# Changes to a minibinder against Protein ApaG

The target was Protein ApaG from Bacteroidota.

Target sequence: METLITNGIKISVQPFYVAEESAPIQQKYIHAYRIVIENKSHNTVQLLDRHWIIIESNGLQKEVKGQGVVGEQPILNPGEKFEYSSWCPLVTDFGKMYGSYTMLRVDDGSTFEVQVPEFLLHPPFKMN

Starting binder sequence: QEEESEEEAFARRMIRFFLRDPDYREKFRRAAKHSGFDSIEEATQEAARNFARNGKGLVLKDEDGNVIFVLQRH

Folding the sequences together gives this model.
Amino acid sequence: METLITNGIKISVQPFYVAEESAPIQQKYIHAYRIVIENKSHNTVQLLDRHWIIIESNGLQKEVKGQGVVGEQPILNPGEKFEYSSWCPLVTDFGKMYGSYTMLRVDDGSTFEVQVPEFLLHPPFKMN
Amino acid sequence: QEEESEEEAFARRMIRFFLRDPDYREKFRRAAKHSGFDSIEEATQEAARNFARNGKGLVLKDEDGNVIFVLQRH
């Protein structure tokens, strides 16, 4: 699990390889991940947008921009948490994701970015 | 062949994958109960149907106000 704190907003990410939904012979590598967003600041914030960069070992790069997460723009009072699950298909056996959320500071209407820690997407290794 | 769509079946399998983690399963169970579902299976089925209908899973909220959102493609 990777964790970062940006301006009092804690982002935790836990990635998983989903072997039973993957088909390496068909260049299909399915990954899941779980994200927890915790407001450890003194301000009420609202998640407005997400921005992902996904990079594969063959040089493919995808950019995802979207409003909110999972159809929501959660409002987090100090101390509150929001957790969601997602998935990411790759065509290679190794990649990475990183990105950011755009947050609104409700009290003054300013916006700021919160960093998502970089995490790797790969099948588990077997030891011989 | 099963009655559910391929997309709904995929979503159900992904949710079950996450439920293999005991800590996540307990959070999911509490949130499902608080949200009016009778069982983890019932909440899973509804989340899978919602994903298949509109590409969004199911929002569950536990008794402490923590929100658990089930499944979205990145």

The structures and binding effects that follow were all computed rather than measured, and they could be mistaken.

1. For binding to the target, R13V was predicted to be detrimental. In the binder's first helix, R13 had formed a salt bridge with target E21. Valine still touched that glutamate but could not pair with its charge, which probably explained the loss. The starting design stayed.

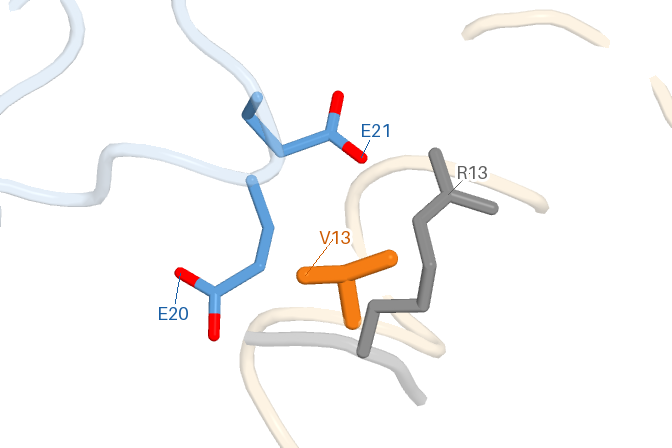
R13V beside target E20 and E21, with the old side chain in gray, the new one in orange and target residues in blue. Dashes in these pictures mark polar contacts in a single prediction; the text goes by what most predictions agree on, which may be fewer bonds.

2. When V67Y was modelled, it came out far ahead of the starting design. This position in the binder's second strand kept its backbone hydrogen bond to target E83 but lost its packing against target F82. Elsewhere, binder M14 gained contact with target W87, and binder F18 with target R34. These shifts did not readily explain so large a gain. V67Y was carried forward.

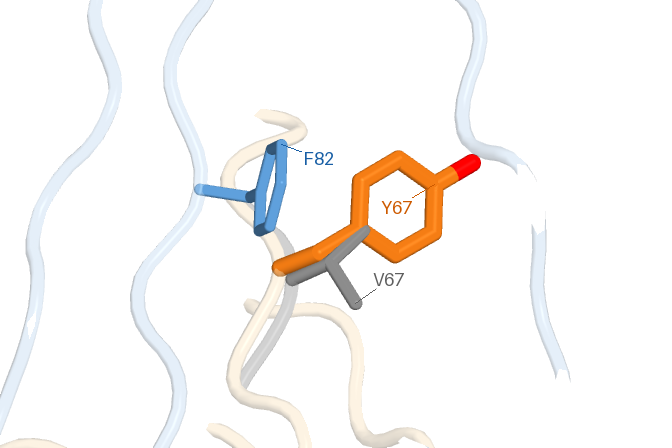
V67Y beside target F82.

3. The variant with Y24Q, F69V, L71V and Q72E was predicted to bind far more weakly than the best design so far. In the binder's tail, E72 lacked glutamine's packing on target R50, Y84 and S86 and its backbone bond to W87, while the shorter V71 lost target S85 and S86. Binder Q24 lost target E83, and binder V69 lost target E72 and P74. No single change could be blamed, and all were dropped.

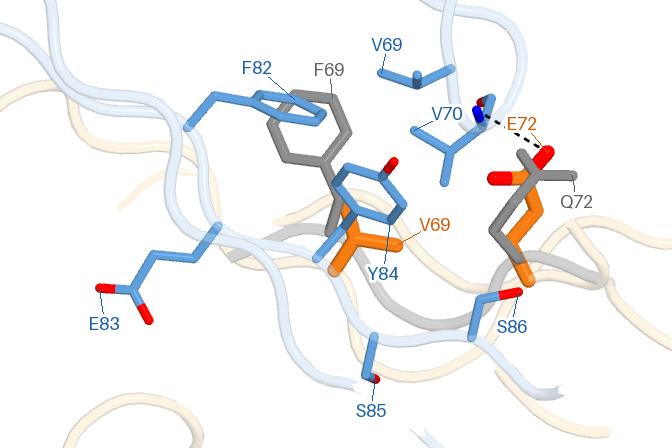
Q72E and F69V with target V69, V70 and F82 through S86.

4. With F51Y, L58I, F69I and H74D, the modelled binder bound the target far less readily. The binder's terminal H74 had rested against target I54, V64 and C88 and made backbone hydrogen bonds nearby. Aspartate only grazed this site, perhaps because its charge suited the nonpolar patch poorly. Binder I69 also lost target E72 and P74, binder I58 made no lasting contact, and binder Y51 gained a hydrogen bond to target W87. The combination was set aside.

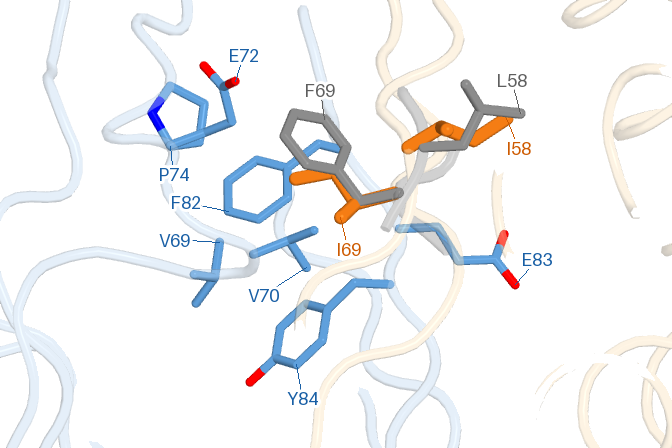
F69I and L58I near target V70, E72, P74, F82 and Y84.

5. When F18H and Y67F were introduced into the best design so far, predicted binding was weakened. In the binder's first helix, H18 traded target A32 and Y33 for F16 and a hydrogen bond to R34. Binder F67 gained packing on target F82, while binder F17 lost target A32. This mix offered no clear cause, and the pair was dropped.

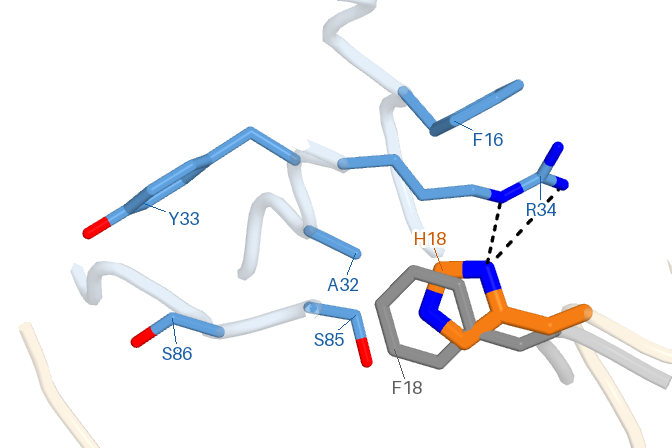
F18H among target F16, A32, Y33, R34, S85 and S86.

6. What Q72L did, basically, was sharply reduce predicted binding. Binder Q72 had hydrogen-bonded to the backbone of target V70, packed against R50, V70, Y84 and S86, and paired its own backbone with S85 and W87. Leucine retained only a backbone bond to target W87. Its side chain cannot hydrogen-bond, so the glutamine amide had probably helped pin the tail in place. Glutamine stayed.

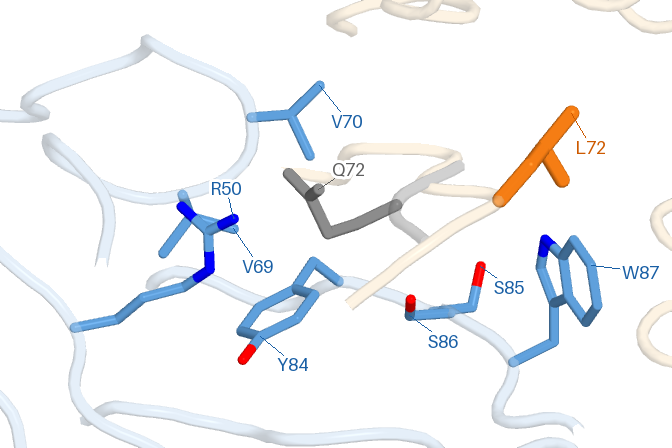
Q72L with target R50, V69, V70 and Y84 through W87.

7. For binding to the target, F51Y together with N66H was predicted to be beneficial. In the binder's third helix, F51 had only brushed target W87, whereas tyrosine, with its added hydroxyl, hydrogen-bonded to it. Binder H66 had less contact with target K81 than asparagine had, and binder H74 gained a hydrogen bond to target K62. The tyrosine was a plausible contributor, though it was not tested alone. Both changes were carried forward.

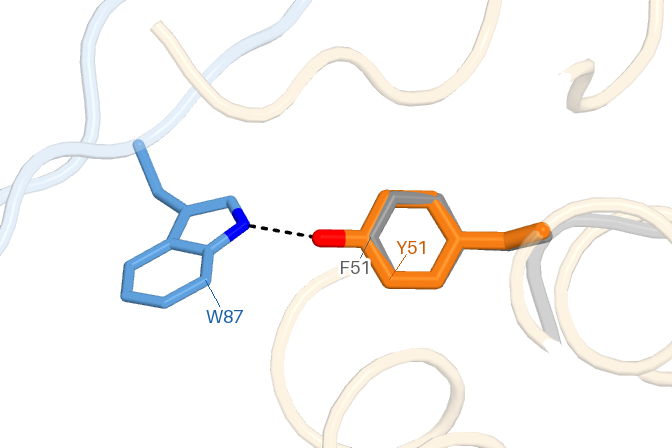
F51Y beside target W87.

8. When L58I and F69W were modelled, they came out behind the best design so far. Binder position 58, in the first strand, hardly reached target V70 either way. In the second strand, W69 kept the backbone pairing with target E83 and S85 but exchanged target F82 for V69. The larger ring may have fitted less comfortably, although the two effects could not be separated. Neither change was kept.

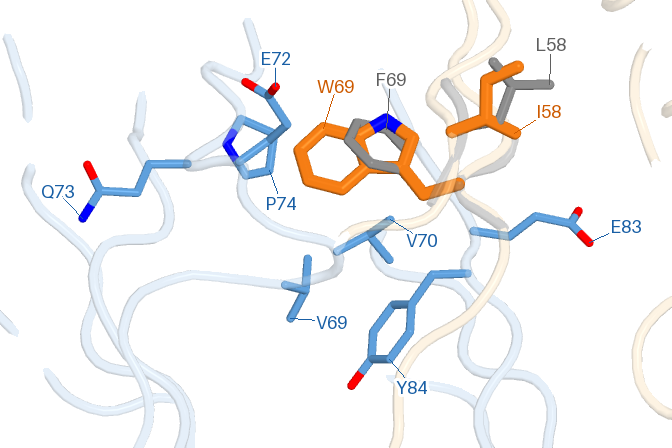
F69W and L58I near target V69, V70, E72, P74 and Y84.

9. The variant with K27L and F69V was predicted to bind much more weakly than the best design so far. Leucine removed the salt bridge between the binder's second helix and target E83, though it also relieved a like-charge approach to target R34. Binder V69 again fell short of target E72 and P74, and binder L71 lost target S85 and S86. The missing charge pair and looser tail may both have mattered. The pair was discarded.

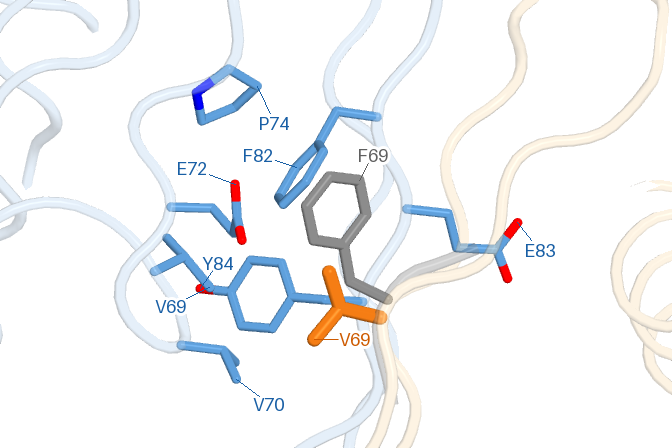
F69V near target V70, E72, P74, F82 and Y84.

10. With F18H, I40V, H66N and F69A, the modelled binder bound the target more readily. The restored N66 packed on target K81 and hydrogen-bonded to its backbone. Binder H18 traded target A32 and Y33 for F16, and V40, in the third helix, made no stable target contact. Binder A69 lost target E72 and P74 just as valine and isoleucine had, so that loss alone could not explain their results. Alanine may have let the strands settle closer, since binder V59 gained target V70 and F82, and binder Y67 gained target L76. All four changes were carried forward, with none individually credited.

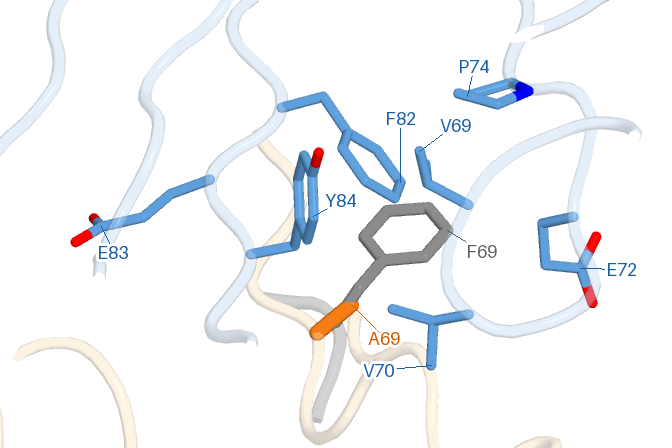
F69A near target V70, E72, P74, F82 and Y84.

11. When H18W, I68R, A69K and R73M were introduced, predicted binding was greatly weakened. The binder could not be placed reliably on the target, leaving no new contacts to interpret. Lysine facing target V70, F82 and Y84 might have buried a charge, and tryptophan might have crowded the first helix, but both ideas were conjecture. Nothing was kept.

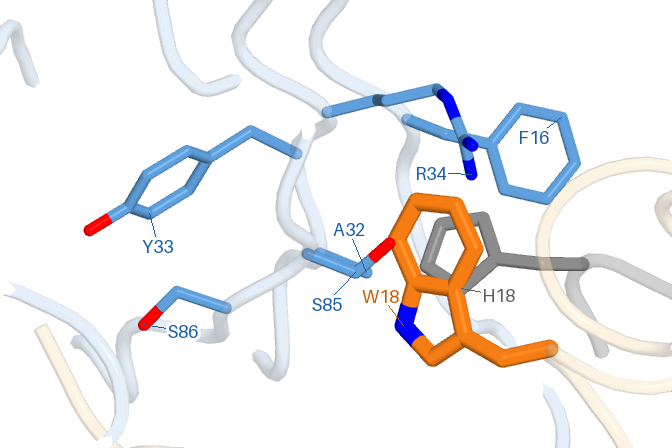
H18W with target F16, A32, Y33, R34, S85 and S86.

12. What G65A and H74F did, basically, was leave predicted binding as it was. In the binder's second strand, A65 added packing on target E80. Binder F74 kept histidine's backbone bonds and replaced its hydrogen bond to target K62 with packing on K62 and P89. Another ring apparently served about as well, and the best design so far stood.

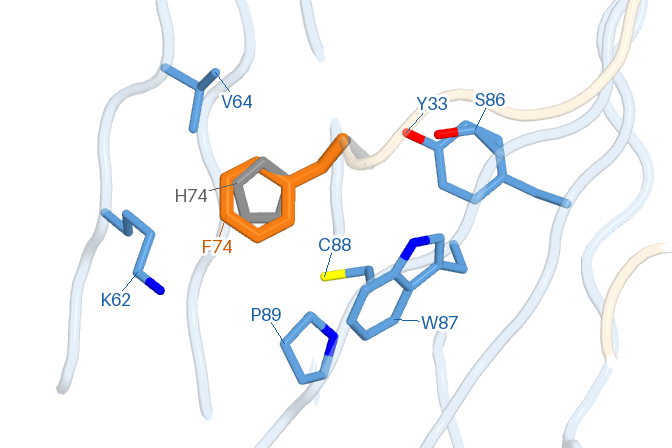
H74F among target Y33, K62, V64 and S86 through P89.

13. For binding to the target, Y24V was predicted to be neutral. In the binder's second helix, valine still touched target R34 but no longer reached E83, while the first helix rearranged some contacts. The tyrosine ring therefore seemed dispensable, but the change was not adopted.

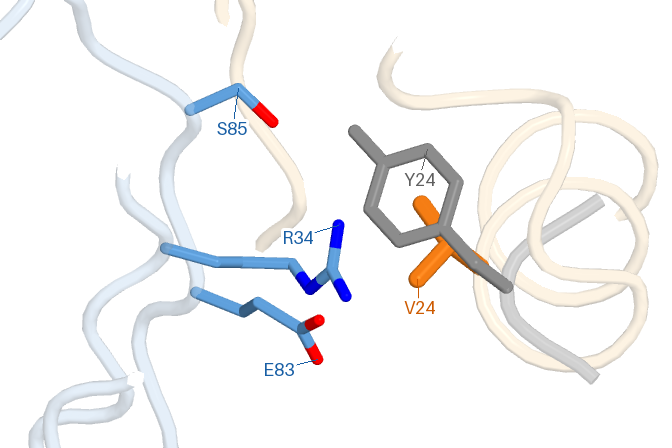
Y24V beside target R34, E83 and S85.

14. When Y51F, K56Y, I68M and A69V were modelled, they came out far behind the best design so far. Binder F51 touched target W87 without the hydrogen bond, binder loop position 56 shifted from target G71 to V70, and M68 remained peripheral. Binder V69 kept alanine's contacts, yet binder V59 lost target V70 and F82. The branched valine may have held the strands away, though this was not isolated. The changes were dropped.

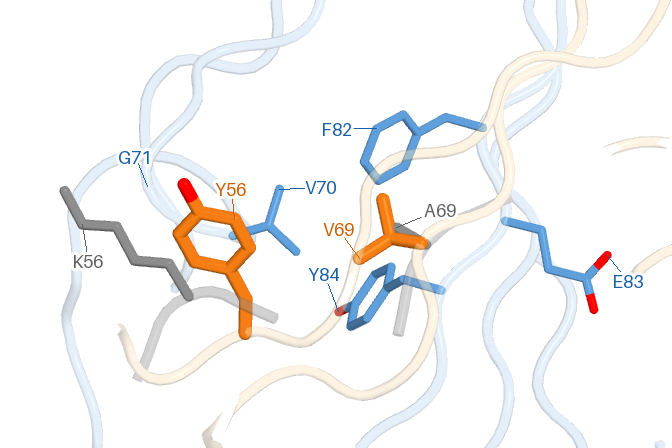
A69V and K56Y near target V70, G71, F82, E83 and Y84.

15. The variant with M14R, Y67W, Q72Y and H74M was predicted to bind far more weakly than the best design so far. In the binder's first helix, charged R14 lost methionine's contacts with the nonpolar target residues V18, I30 and A32. Binder Y72 lost the hydrogen bond to target V70, and both altered tail positions lost backbone pairing with target W87. Binder W67 exchanged target L76 for P74. Disruption of both helix and tail probably contributed, and nothing was kept.

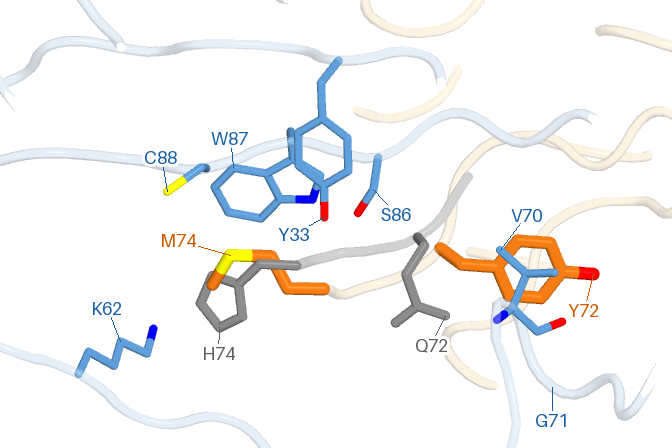
H74M and Q72Y near target K62, V70, S86, W87 and C88.

16. With Y67M, the modelled binder bound the target about as before. Methionine preserved the strand's backbone bonds to target K81 and E83 and its packing on F82, while touching P74 in place of L76. A long nonpolar side chain apparently could stand in for the ring. Tyrosine was retained.

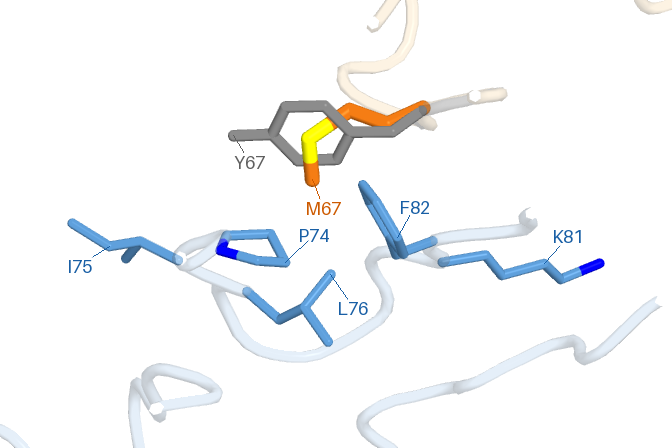
Y67M among target P74, I75, L76, K81 and F82.

17. When H74Y was introduced into the best design so far, predicted binding was left essentially unchanged. At the binder's end, tyrosine kept histidine's contacts, added packing on target K62 and P89, and gained a backbone bond to target Y33. The extra contacts brought no clear benefit, suggesting that histidine already filled the site adequately. It stayed.

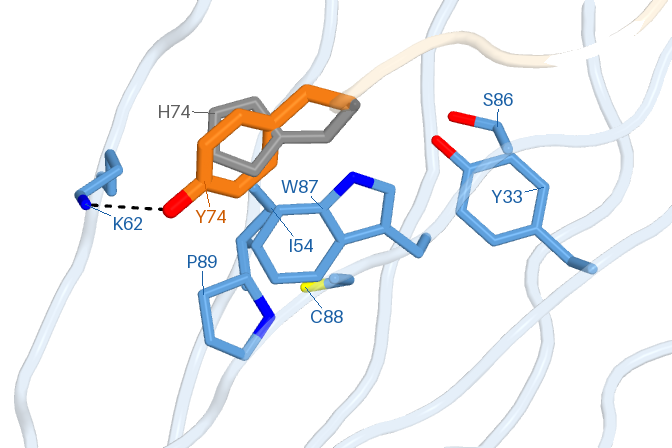
H74Y among target Y33, I54, K62 and S86 through P89.

The best design overall was variant 10, which differed from the start by F18H, I40V, F51Y, V67Y and F69A. It was predicted to bind far better than the starting design, with a confidently modelled interface.

Final binder sequence: QEEESEEEAFARRMIRFHLRDPDYREKFRRAAKHSGFDSVEEATQEAARNYARNGKGLVLKDEDGNYIAVLQRH

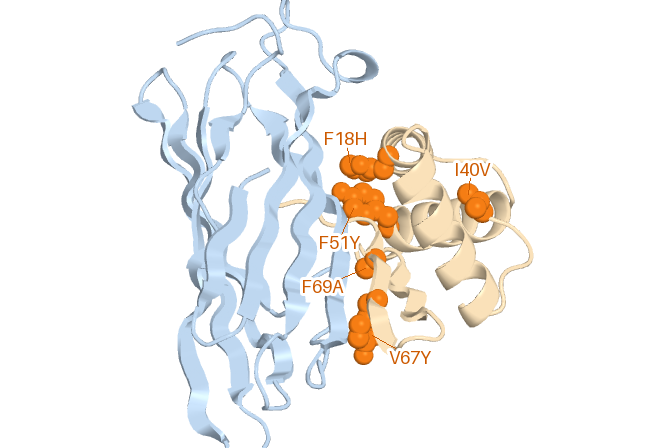
The final complex, with the target in pale blue, the binder in pale orange and side chains that differ from the start as orange spheres.

The predictions favored a binder whose second strand and tail, through positions 67, 69, 72 and 74, paired with the backbone of target K81 through W87. Glutamine at binder position 72 was the clearest preference, probably for its hydrogen bond to target V70. Position 67 did much better with tyrosine than valine, and methionine matched tyrosine. Position 74 accepted histidine, tyrosine or phenylalanine, while position 69 worked with phenylalanine or, alongside other changes, alanine.

On the binder's helices, the favored design paired R13 with target E21 and K27 with target E83. It placed nonpolar M14 against target V18, I30 and A32, and offered target W87 a hydrogen bond from Y51.

The predictions argued most directly against removing the salt bridge at binder position 13 or putting leucine at 72. Less certainly, because the changes came in groups, they disfavored a charge at 14, leucine at 27, valine, isoleucine, tryptophan or lysine at 69, glutamate or tyrosine at 72, and aspartate or methionine at 74.